Biochemist: The target is a DUF2642 domain-containing protein from Paenibacillus: MSCKTQESLHDRAQRLLNQEALIVLGDDRELEGVILFMSSSCLVLRVCSDEVHLRVKIPFCKIREIFPGGGE

The starting antibody Fv, numbered sequentially along each chain, is: VH: DVQLVESGGGLVQPGGSRKLSCAASGFTFSDRYFHWVRQAPEKGLEWVAYINDDGSEKYYADTVKGRFTISRDNPKNTLFLQMTSLRSEDTAMYYCARSVSSKSGKFNIIRVWGAGTTVTVSS VL: DIQLTQSPASLAVSLGQRVTISCRASESVKYKNTNLLQWYQQKPGQPPKLLIYAADYVLSGVPARFSGSGSGTDFSLNIHPVEEDDIAMYFCQQNKKFPFTFGGGTKLEIK

Computed backbone of the complex, before any changes:
């Protein structure tokens, strides 16, 4: 199964490394968090929910769009 | 499939009232943020109103403040625009729109649009 | 309120040419390091469609011939090369503060 990465999404993740981002998935779910790490095929997002910090590995092929977040 | 379907438009006399509905499907409605945007015939876009996920925050354009009320029924996956004291300049296509936004309300970007419903205010 | 002034109001160009549409804000739309300005395309009989967000992020699936630039108060949408499919109205929009506002629109035609 080939999970091909769109170059523009990889570039957007690079621009937002270590910053808040809003990730829209291919199934339209939205995740908000800090992009901690990325490779050629995925990114790792730190999501804070109810005072719990979770690290979520998200393949780029599952991402529809990456928006800058409103972190303070 | 993500879908927003407006209804409730039509012809109304000046001073009248009308309630628009926007039925949503294909996504979790209760944690999303919505707007109404209108477009007069052969004119540009005008932002009308915003509502956050639980309805605790609402904002309106000055042109409609005091006359229009945005609301939502999360169990029914429906957004509303209650319009009162309608004027001829309110004649427009009304779009329901869903935005992407952080929990803080910053970076609120309108992304998904319905097809619109037309309101015509005429004697 | 932040007013957005677009220019030109309309233009007609030949296929393959470059189009530049300008959007000027009455005050800065920049928050931290992000310009809170979008570009929308509206084809005849259709609702608007998001093309570019945060000034220069081209939405996935939008052709590479579209690009955005600018910062603070002065922004541009560029289309090169222009194709028949690009006949539309184009609107800039700010989301820095309520009320959100749109530019007056630019009508693009092919001569």
């Amino acid at each position: 199964m080939s999970c091909k990465t769109q170059e523009s999404l990889h570039d957007r993740a690079q621009r937002l490394l270590n910053q808040e981002a809003l990730i829209v998935l291919g199934d339209d779910r939205e995740l908000e968090g800090v992009i901690l790490f990325m490779s050629s095929s995925c990114l790792v997002l730190r999501v804070c929910s109810d005072e719990v910090h979770l690290r979520v590995k998200i393949p780029f092929c599952k991402i529809r769009e990456i928006f800058p977040g409103g972190g303070e | 499939d993500v879908q927003l379907v407006e209804s409730g438009g039509g012809l109304v006399q000046p001073g009248g009232s009308r309630k628009l509905s926007c039925a949503a499907s294909g996504f979790t409605f209760s944690d999303r943020y919505f707007h109404w945007v209108r477009q007069a015939p052969e004119k540009g876009l005008e932002w009308v109103a915003y509502i956050n996920d639980d309805g605790s925050e609402k904002y309106y354009a000055d042109t409609v403040k005091g006359r229009f009320t945005i609301s939502r029924d999360n169990p029914k996956n429906t957004l509303f625009l209650q319009m009162t004291s309608l004027r001829s300049e309110d004649t427009a296509m009304y779009y329901c729109a869903r935005s992407v936004s952080s929990k803080s309300g910053k970076f609120n970007i309108i992304r998904v649009w319905g097809a619109g419903t037309t309101v015509t205010v005429s004697s | 309120d932040i007013q957005l002034t677009q220019s030109p109001a309309s233009l007609a160009v030949s296929l393959g040419q470059r189009v530049t549409i300008s959007c000027r804000a009455s005050e800065s739309v920049k928050y931290k390091n992000t310009n809170l300005l979008q570009w929308y395309q509206q084809k005849p009989g259709q609702p608007p469609k998001l093309l570019i967000y945060a000034a220069d992020y081209v939405l996935s699936g939008v052709p590479a011939r579209f690009s955005g630039s600018g910062s603070g108060t002065d922004f541009s949408l560029n289309i090169h090369p222009v194709e028949e499919d690009d006949i539309a109205m184009y609107f800039c929009q700010q989301n820095k503060k309520f009320p959100f506002t749109f530019g007056g629109g630019t009508k693009l035609e092919i001569k």

All structures and binding effects here come from computation rather than measurement.

What happens with light-chain Tyr57 to Trp and Leu59 to Lys?

Structural biologist: In CDR-L2, Tyr57 rests against target Arg12 and Arg15, and Leu59 against Glu65. Computed binding is essentially unchanged, so the parent stays. The larger Trp also reaches target Leu16 and Pro68, but the antibody shifts and heavy-chain Arg32 loses target Asp28, perhaps cancelling the gain.

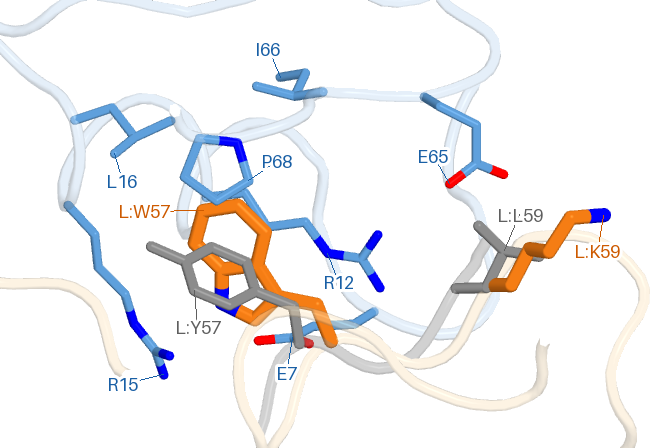
Light-chain Tyr57 to Trp and Leu59 to Lys near target Arg12, Arg15 and Glu65, with old side chains gray, new ones orange and target residues blue. The close-ups each come from a single predicted structure, whose polar contacts are dashed; the discussion ignores those that don't recur across predictions.

Biochemist: And heavy-chain Val100 to Thr with light-chain Tyr53 to Gln?

Structural biologist: Val100, in CDR-H3, touches target Leu22, Glu30 and Phe67. Framework Tyr53 lies along target Glu65 through Pro68, hydrogen-bonding to Glu65 and the Ile66 backbone. The predicted effect is neutral. Thr, shaped like Val, keeps its contacts. Gln retains only Phe67 and Pro68, but in a shifted pose CDR-H3 serines form hydrogen bonds that may compensate.

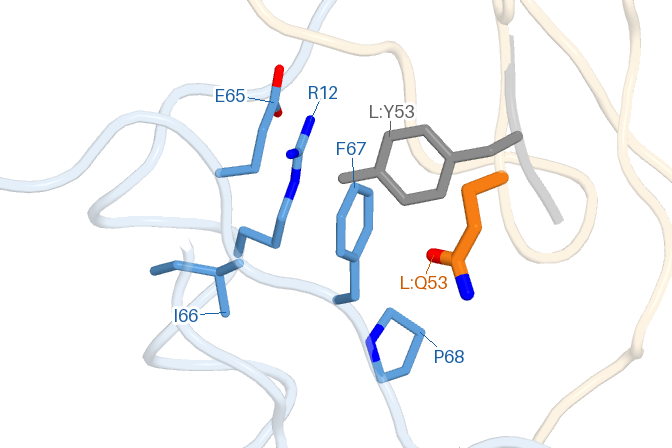
Light-chain Tyr53 to Gln beside target Glu65 through Pro68.

Biochemist: What about heavy-chain Arg98 to Asn and Val100 to Trp?

Structural biologist: Arg98 forms a salt bridge with target Asp28, and Val100 sits against Leu22, Glu30 and Phe67. Computed binding goes down sharply, and no reliable complex emerges. Lost charge pairing or crowding by Trp could be responsible.

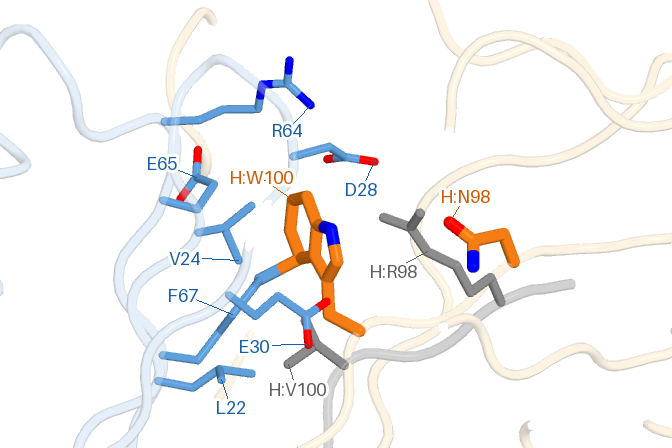
Heavy-chain Arg98 to Asn and Val100 to Trp near target Leu22, Asp28 and Phe67.

Biochemist: How does heavy-chain Ser102 to Phe fare?

Structural biologist: This CDR-H3 serine only grazes target Leu22, Glu32 and Gly70. The mutation is predicted to strengthen binding, and the candidate becomes the parent. The ring spreads over target Glu20, Ala21, Leu22, Glu32, Pro68 and Gly69, probably burying strand surface that Ser is too small to cover.

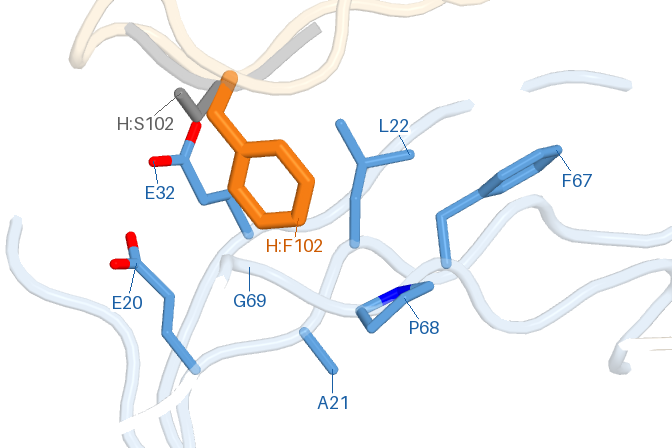
Heavy-chain Ser102 to Phe beside target Ala21, Leu22 and Pro68.

Biochemist: Suppose heavy-chain Phe102 and Phe107 both change to Ile.

Structural biologist: Phe102 covers the patch just described, and Phe107 lies on target Gly69 and Gly70. Computed binding holds level, and the parent stays. Both isoleucines touch less, but heavy-chain Ser104 gains hydrogen bonds to target Glu32, possibly making up the difference.

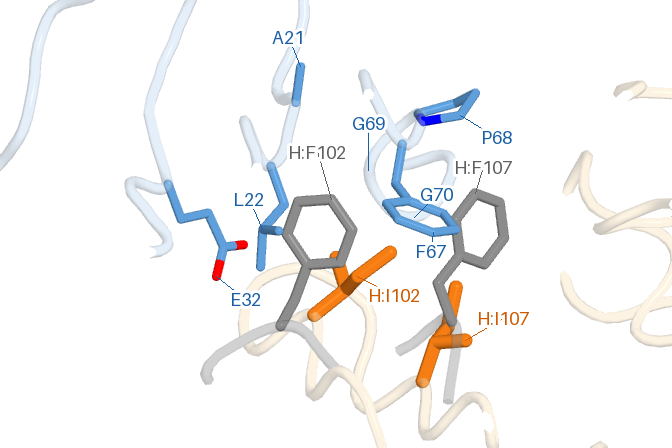
Heavy-chain Phe102 to Ile and Phe107 to Ile near target Leu22, Gly69 and Gly70.

Biochemist: What do light-chain Asp56 to Leu and Leu59 to Phe do?

Structural biologist: Asp56 pairs with Arg15 on the target's helix, while Leu59 touches target Glu65. The predicted effect is negative. Phe still meets Glu65, but Leu56 finds no stable partner, so the missing salt bridge is the likelier cause.

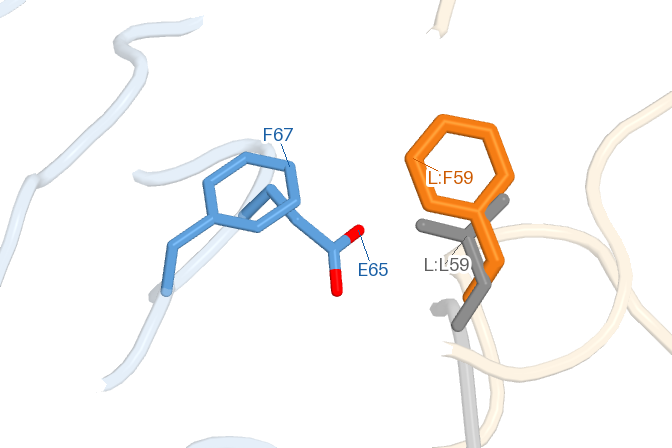
Light-chain Leu59 to Phe near target Glu65 and Phe67.

Biochemist: And heavy-chain Ile109 to Pro, with light-chain Val58 to Leu and Leu59 to Lys?

Structural biologist: Ile109 contacts target Phe67, the Val58 backbone hydrogen-bonds to target Arg12, and Leu59 meets Glu65. Predicted binding hardly moves, leaving the parent in place. Pro still touches Phe67, Leu keeps the backbone bond, and Lys merely brushes Glu65 despite their opposite charges.

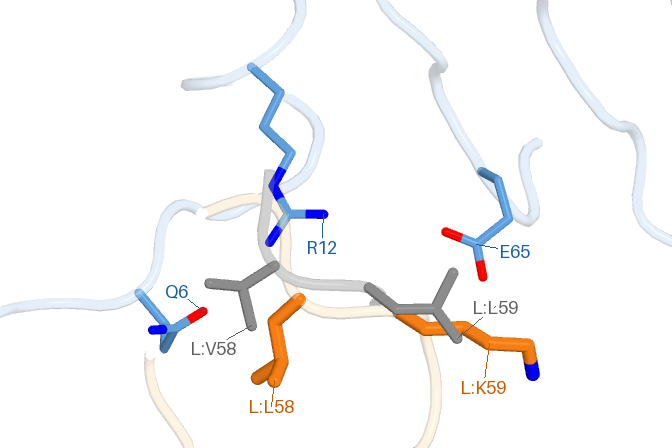
Light-chain Val58 to Leu and Leu59 to Lys near target Arg12 and Glu65.

Biochemist: What of heavy-chain Val100 to Glu with light-chain Tyr57 to Ser?

Structural biologist: In this parent, Val100 touches target Phe67, and Tyr57 covers target Arg12, Arg15, Leu16 and Pro68. The pair is predicted to weaken binding greatly, with no trustworthy placement of the antibody. Glu would bring negative charge near target Glu30, and Ser would remove a broad ring, so either may be at fault.

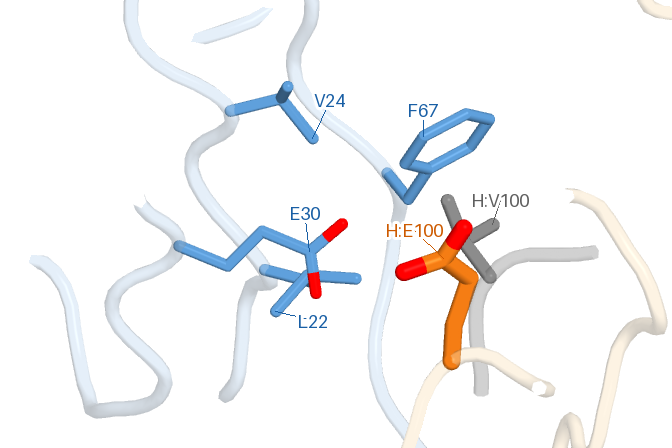
Heavy-chain Val100 to Glu near target Leu22, Glu30 and Phe67.

Biochemist: How about heavy-chain Arg111 to Tyr and light-chain Leu59 to Arg?

Structural biologist: Arg111 leans on target Phe67, close to the likewise positive Arg64, and Leu59 touches Glu65. Computed binding goes up, and both mutations enter the parent. Tyr keeps the Phe67 contact and plausibly relieves repulsion. Arg59 only skims target Arg12 and Glu65, though its contribution cannot be separated out.

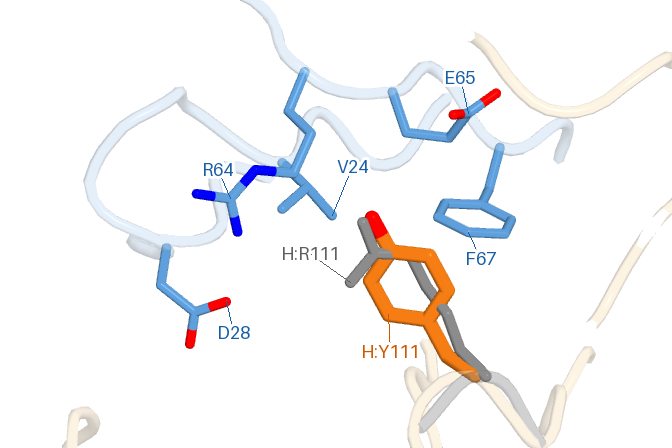
Heavy-chain Arg111 to Tyr near target Arg64, Glu65 and Phe67.

Biochemist: And light-chain Ser60 to Val alone?

Structural biologist: Ser60 hydrogen-bonds to target Gln6, Glu65 and the Arg64 backbone. The predicted effect is negligible, so Ser stays. Val keeps a backbone bond to Glu65 and nestles against target Gln6 and Leu9, apparently trading polar contacts for comparable packing.

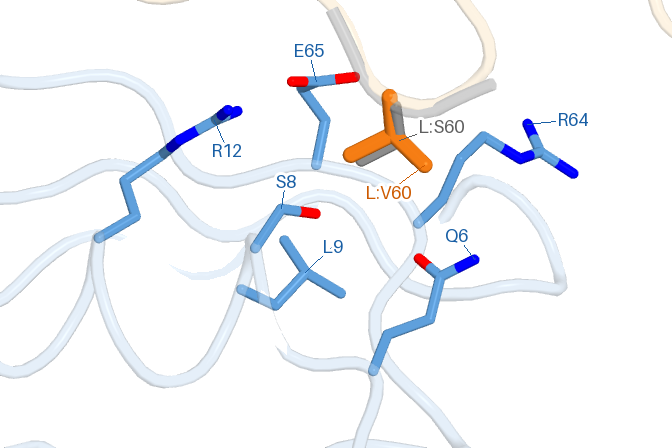
Light-chain Ser60 to Val near target Gln6, Leu9 and Glu65.

Biochemist: What about heavy-chain Lys103 to Met and Tyr111 to Asp, plus light-chain Tyr53 to Asn?

Structural biologist: Lys103 touches target Glu32 and bonds to it through the backbone. Tyr111 rests on target Phe67, and Tyr53 spans Glu65 through Pro68 while also bonding to Arg12. This candidate is predicted to diminish binding severely. Met preserves the backbone bond, but Asp scarcely reaches Phe67 and Asn touches nothing else. Thinner coverage of this strand probably contributes.

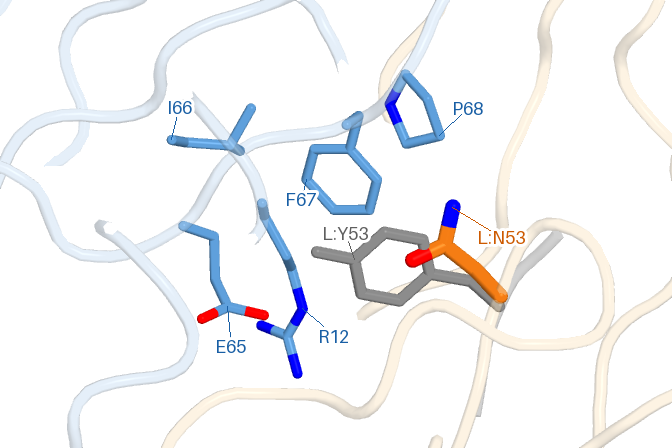
Light-chain Tyr53 to Asn near target Arg12 and Glu65 through Pro68.

Biochemist: What comes of light-chain Thr34 to Val and Val58 to Leu?

Structural biologist: Thr34, in CDR-L1, hydrogen-bonds to the backbone of target Gly69, and the Val58 backbone to Arg12. The predicted effect is positive, and both carry forward. Val34 settles on target Pro68, a suitable nonpolar partner, while Leu58 keeps the backbone bond. Heavy-chain Lys106 also gains a salt bridge with target Glu20, so the benefit may be partly indirect.

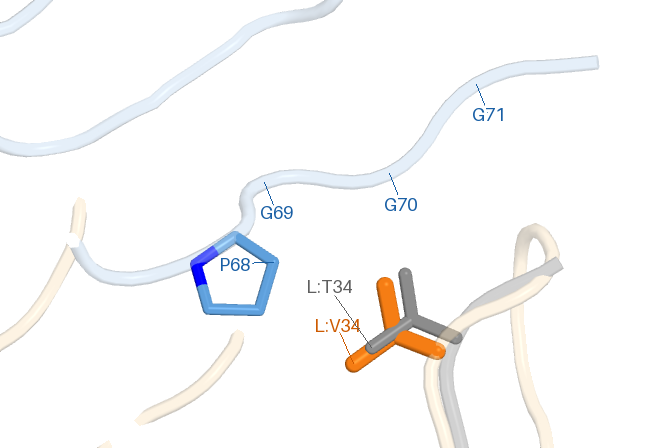
Light-chain Thr34 to Val beside target Pro68 and Gly69.

Biochemist: And heavy-chain Phe107 to Ile and Ile109 to Val, with light-chain Phe98 to Tyr?

Structural biologist: Phe107 touches target Gly69 and Ile109 touches Phe67, while Phe98, in CDR-L3, has no consistent contact. Together the mutations are predicted to boost binding, giving a new parent. Their own partners stay the same, so direct contacts don't explain it. Neighbors may fit better: heavy-chain Phe102 reaches target Phe67 and light-chain Asn33 bonds to target Gln19, although the Lys106 salt bridge disappears.

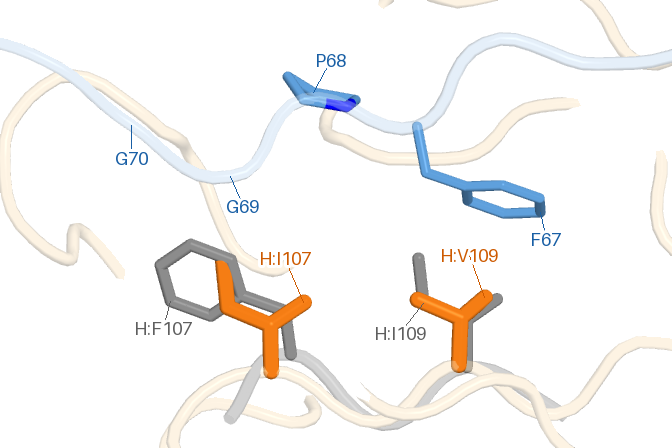
Heavy-chain Phe107 to Ile and Ile109 to Val near target Phe67 and Gly69.

Biochemist: What happens with heavy-chain Arg32 to Met, plus light-chain Tyr53 to Ile and Arg59 to Ala?

Structural biologist: Arg32, in CDR-H1, forms salt bridges with target Asp28 and Glu30. Tyr53 bonds to target Arg12, Glu65 and Ile66, while Arg59 grazes Glu65. Computed binding goes down. Met and Ile keep some packing but lose those polar interactions, a likely cost, while Ala remains peripheral.

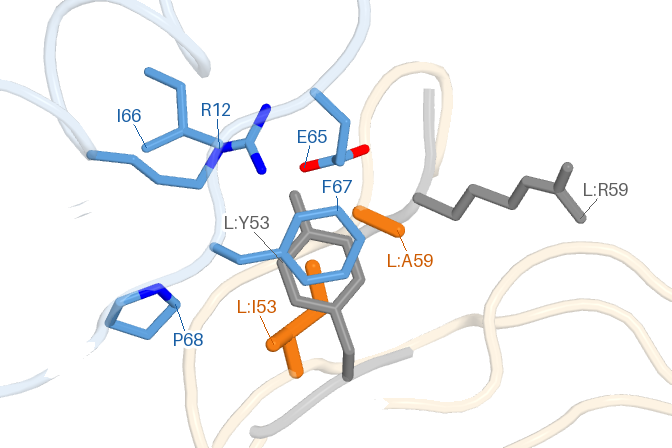
Light-chain Tyr53 to Ile and Arg59 to Ala near target Arg12, Glu65 and Phe67.

Biochemist: Does light-chain Lys32 to Ser matter?

Structural biologist: Lys32 lies against target Gly70. Computed binding stays about the same, and the parent is retained. Ser instead hydrogen-bonds to the backbone of target Gly71, suggesting that this edge needs no positive charge.

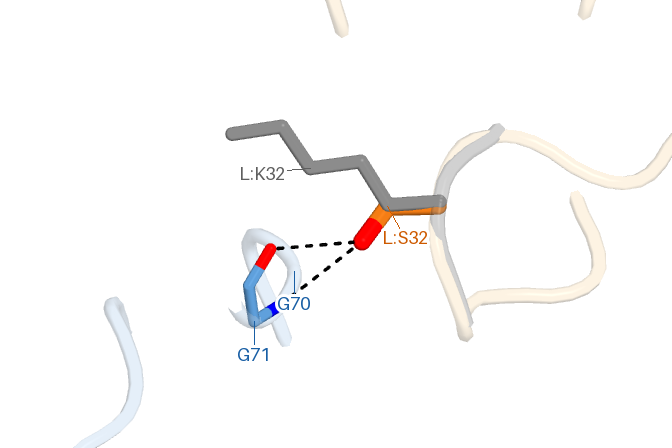
Light-chain Lys32 to Ser beside target Gly70 and Gly71.

Biochemist: What about light-chain Tyr31 to Arg, Tyr53 to Ser and Arg59 to Thr?

Structural biologist: Tyr31 brushes target Gly69 and Arg59 brushes Glu65, while Tyr53 runs along Glu65 through Pro68. The predicted effect is strongly negative. Arg31 finds no lasting partner, Thr59 stays marginal, and Ser53 touches only Phe67. Like Asn, Ser may be too short here, whereas the longer Gln also reaches Pro68.

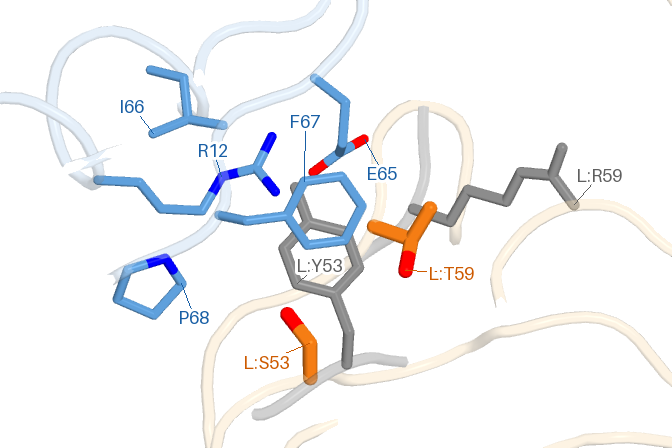
Light-chain Tyr53 to Ser and Arg59 to Thr near target Glu65 through Pro68.

Biochemist: And heavy-chain Val100 to Ala, with light-chain Tyr31 to Phe and Leu58 to Phe?

Structural biologist: Val100 contacts target Leu22, Glu30 and Phe67, Tyr31 skims Gly69, and the Leu58 backbone bonds to Arg12. The combination is predicted to weaken binding. Both phenylalanines preserve the old contacts, with Phe58 adding target Gln6. Ala retains only Phe67, so an underfilled site is a plausible explanation.

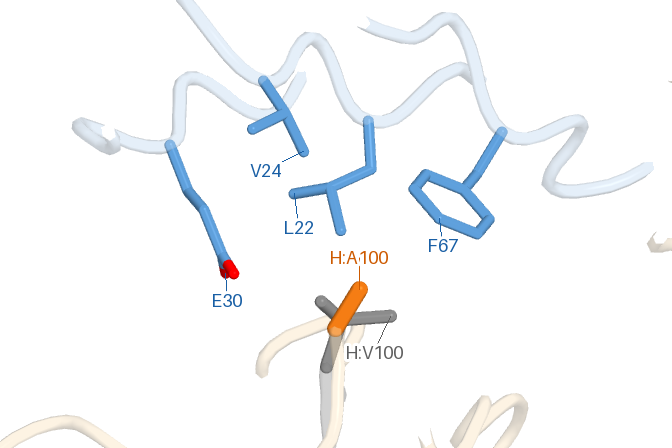
Heavy-chain Val100 to Ala near target Leu22, Glu30 and Phe67.

Biochemist: Which design is best overall?

Structural biologist: The current parent, with heavy-chain Phe102, Ile107, Val109 and Tyr111 and light-chain Val34, Leu58, Arg59 and Tyr98. Its computed binding is far above the starting design's, and its interface is confidently predicted: VH: DVQLVESGGGLVQPGGSRKLSCAASGFTFSDRYFHWVRQAPEKGLEWVAYINDDGSEKYYADTVKGRFTISRDNPKNTLFLQMTSLRSEDTAMYYCARSVSFKSGKINVIYVWGAGTTVTVSS VL: DIQLTQSPASLAVSLGQRVTISCRASESVKYKNVNLLQWYQQKPGQPPKLLIYAADYLRSGVPARFSGSGSGTDFSLNIHPVEEDDIAMYFCQQNKKYPFTFGGGTKLEIK

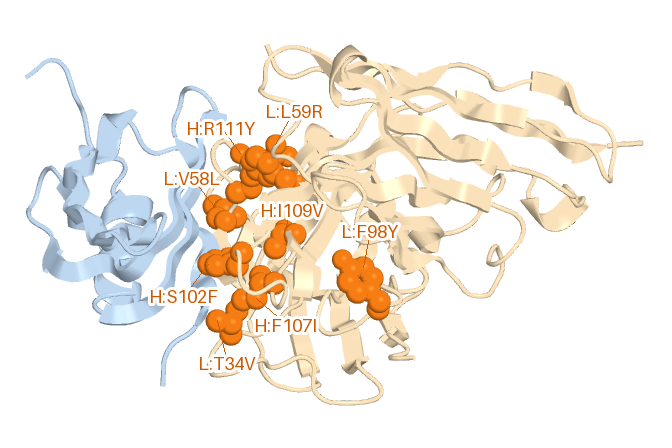
The whole final complex, with the target pale blue, the antibody pale orange and side chains that differ from the start as orange spheres.

Biochemist: So what does this target want from a binder?

Structural biologist: The predictions favor close coverage of the strand surface around target Leu22, Phe67 and Pro68. In the heavy chain, that means a large hydrophobic residue at 102, the clearest single gain, a Val-sized residue at 100, a compact nonpolar one at 109 and Tyr at 111. In the light chain, it means Val at 34 and Tyr at 53, where Gln may be tolerated.

Around that core, they favor heavy-chain Arg32 and Arg98 against target Asp28 and Glu30, light-chain Asp56 against target Arg15, and an aromatic at light-chain 57 against the helix. Light-chain 32 and 60 look more permissive.

They disfavor losing those salt bridges, placing short polar residues at light-chain 53 or 57, and making heavy-chain 100 bulky, acidic or tiny. These cautions all come from combined mutations, so the blame at any one position remains an inference.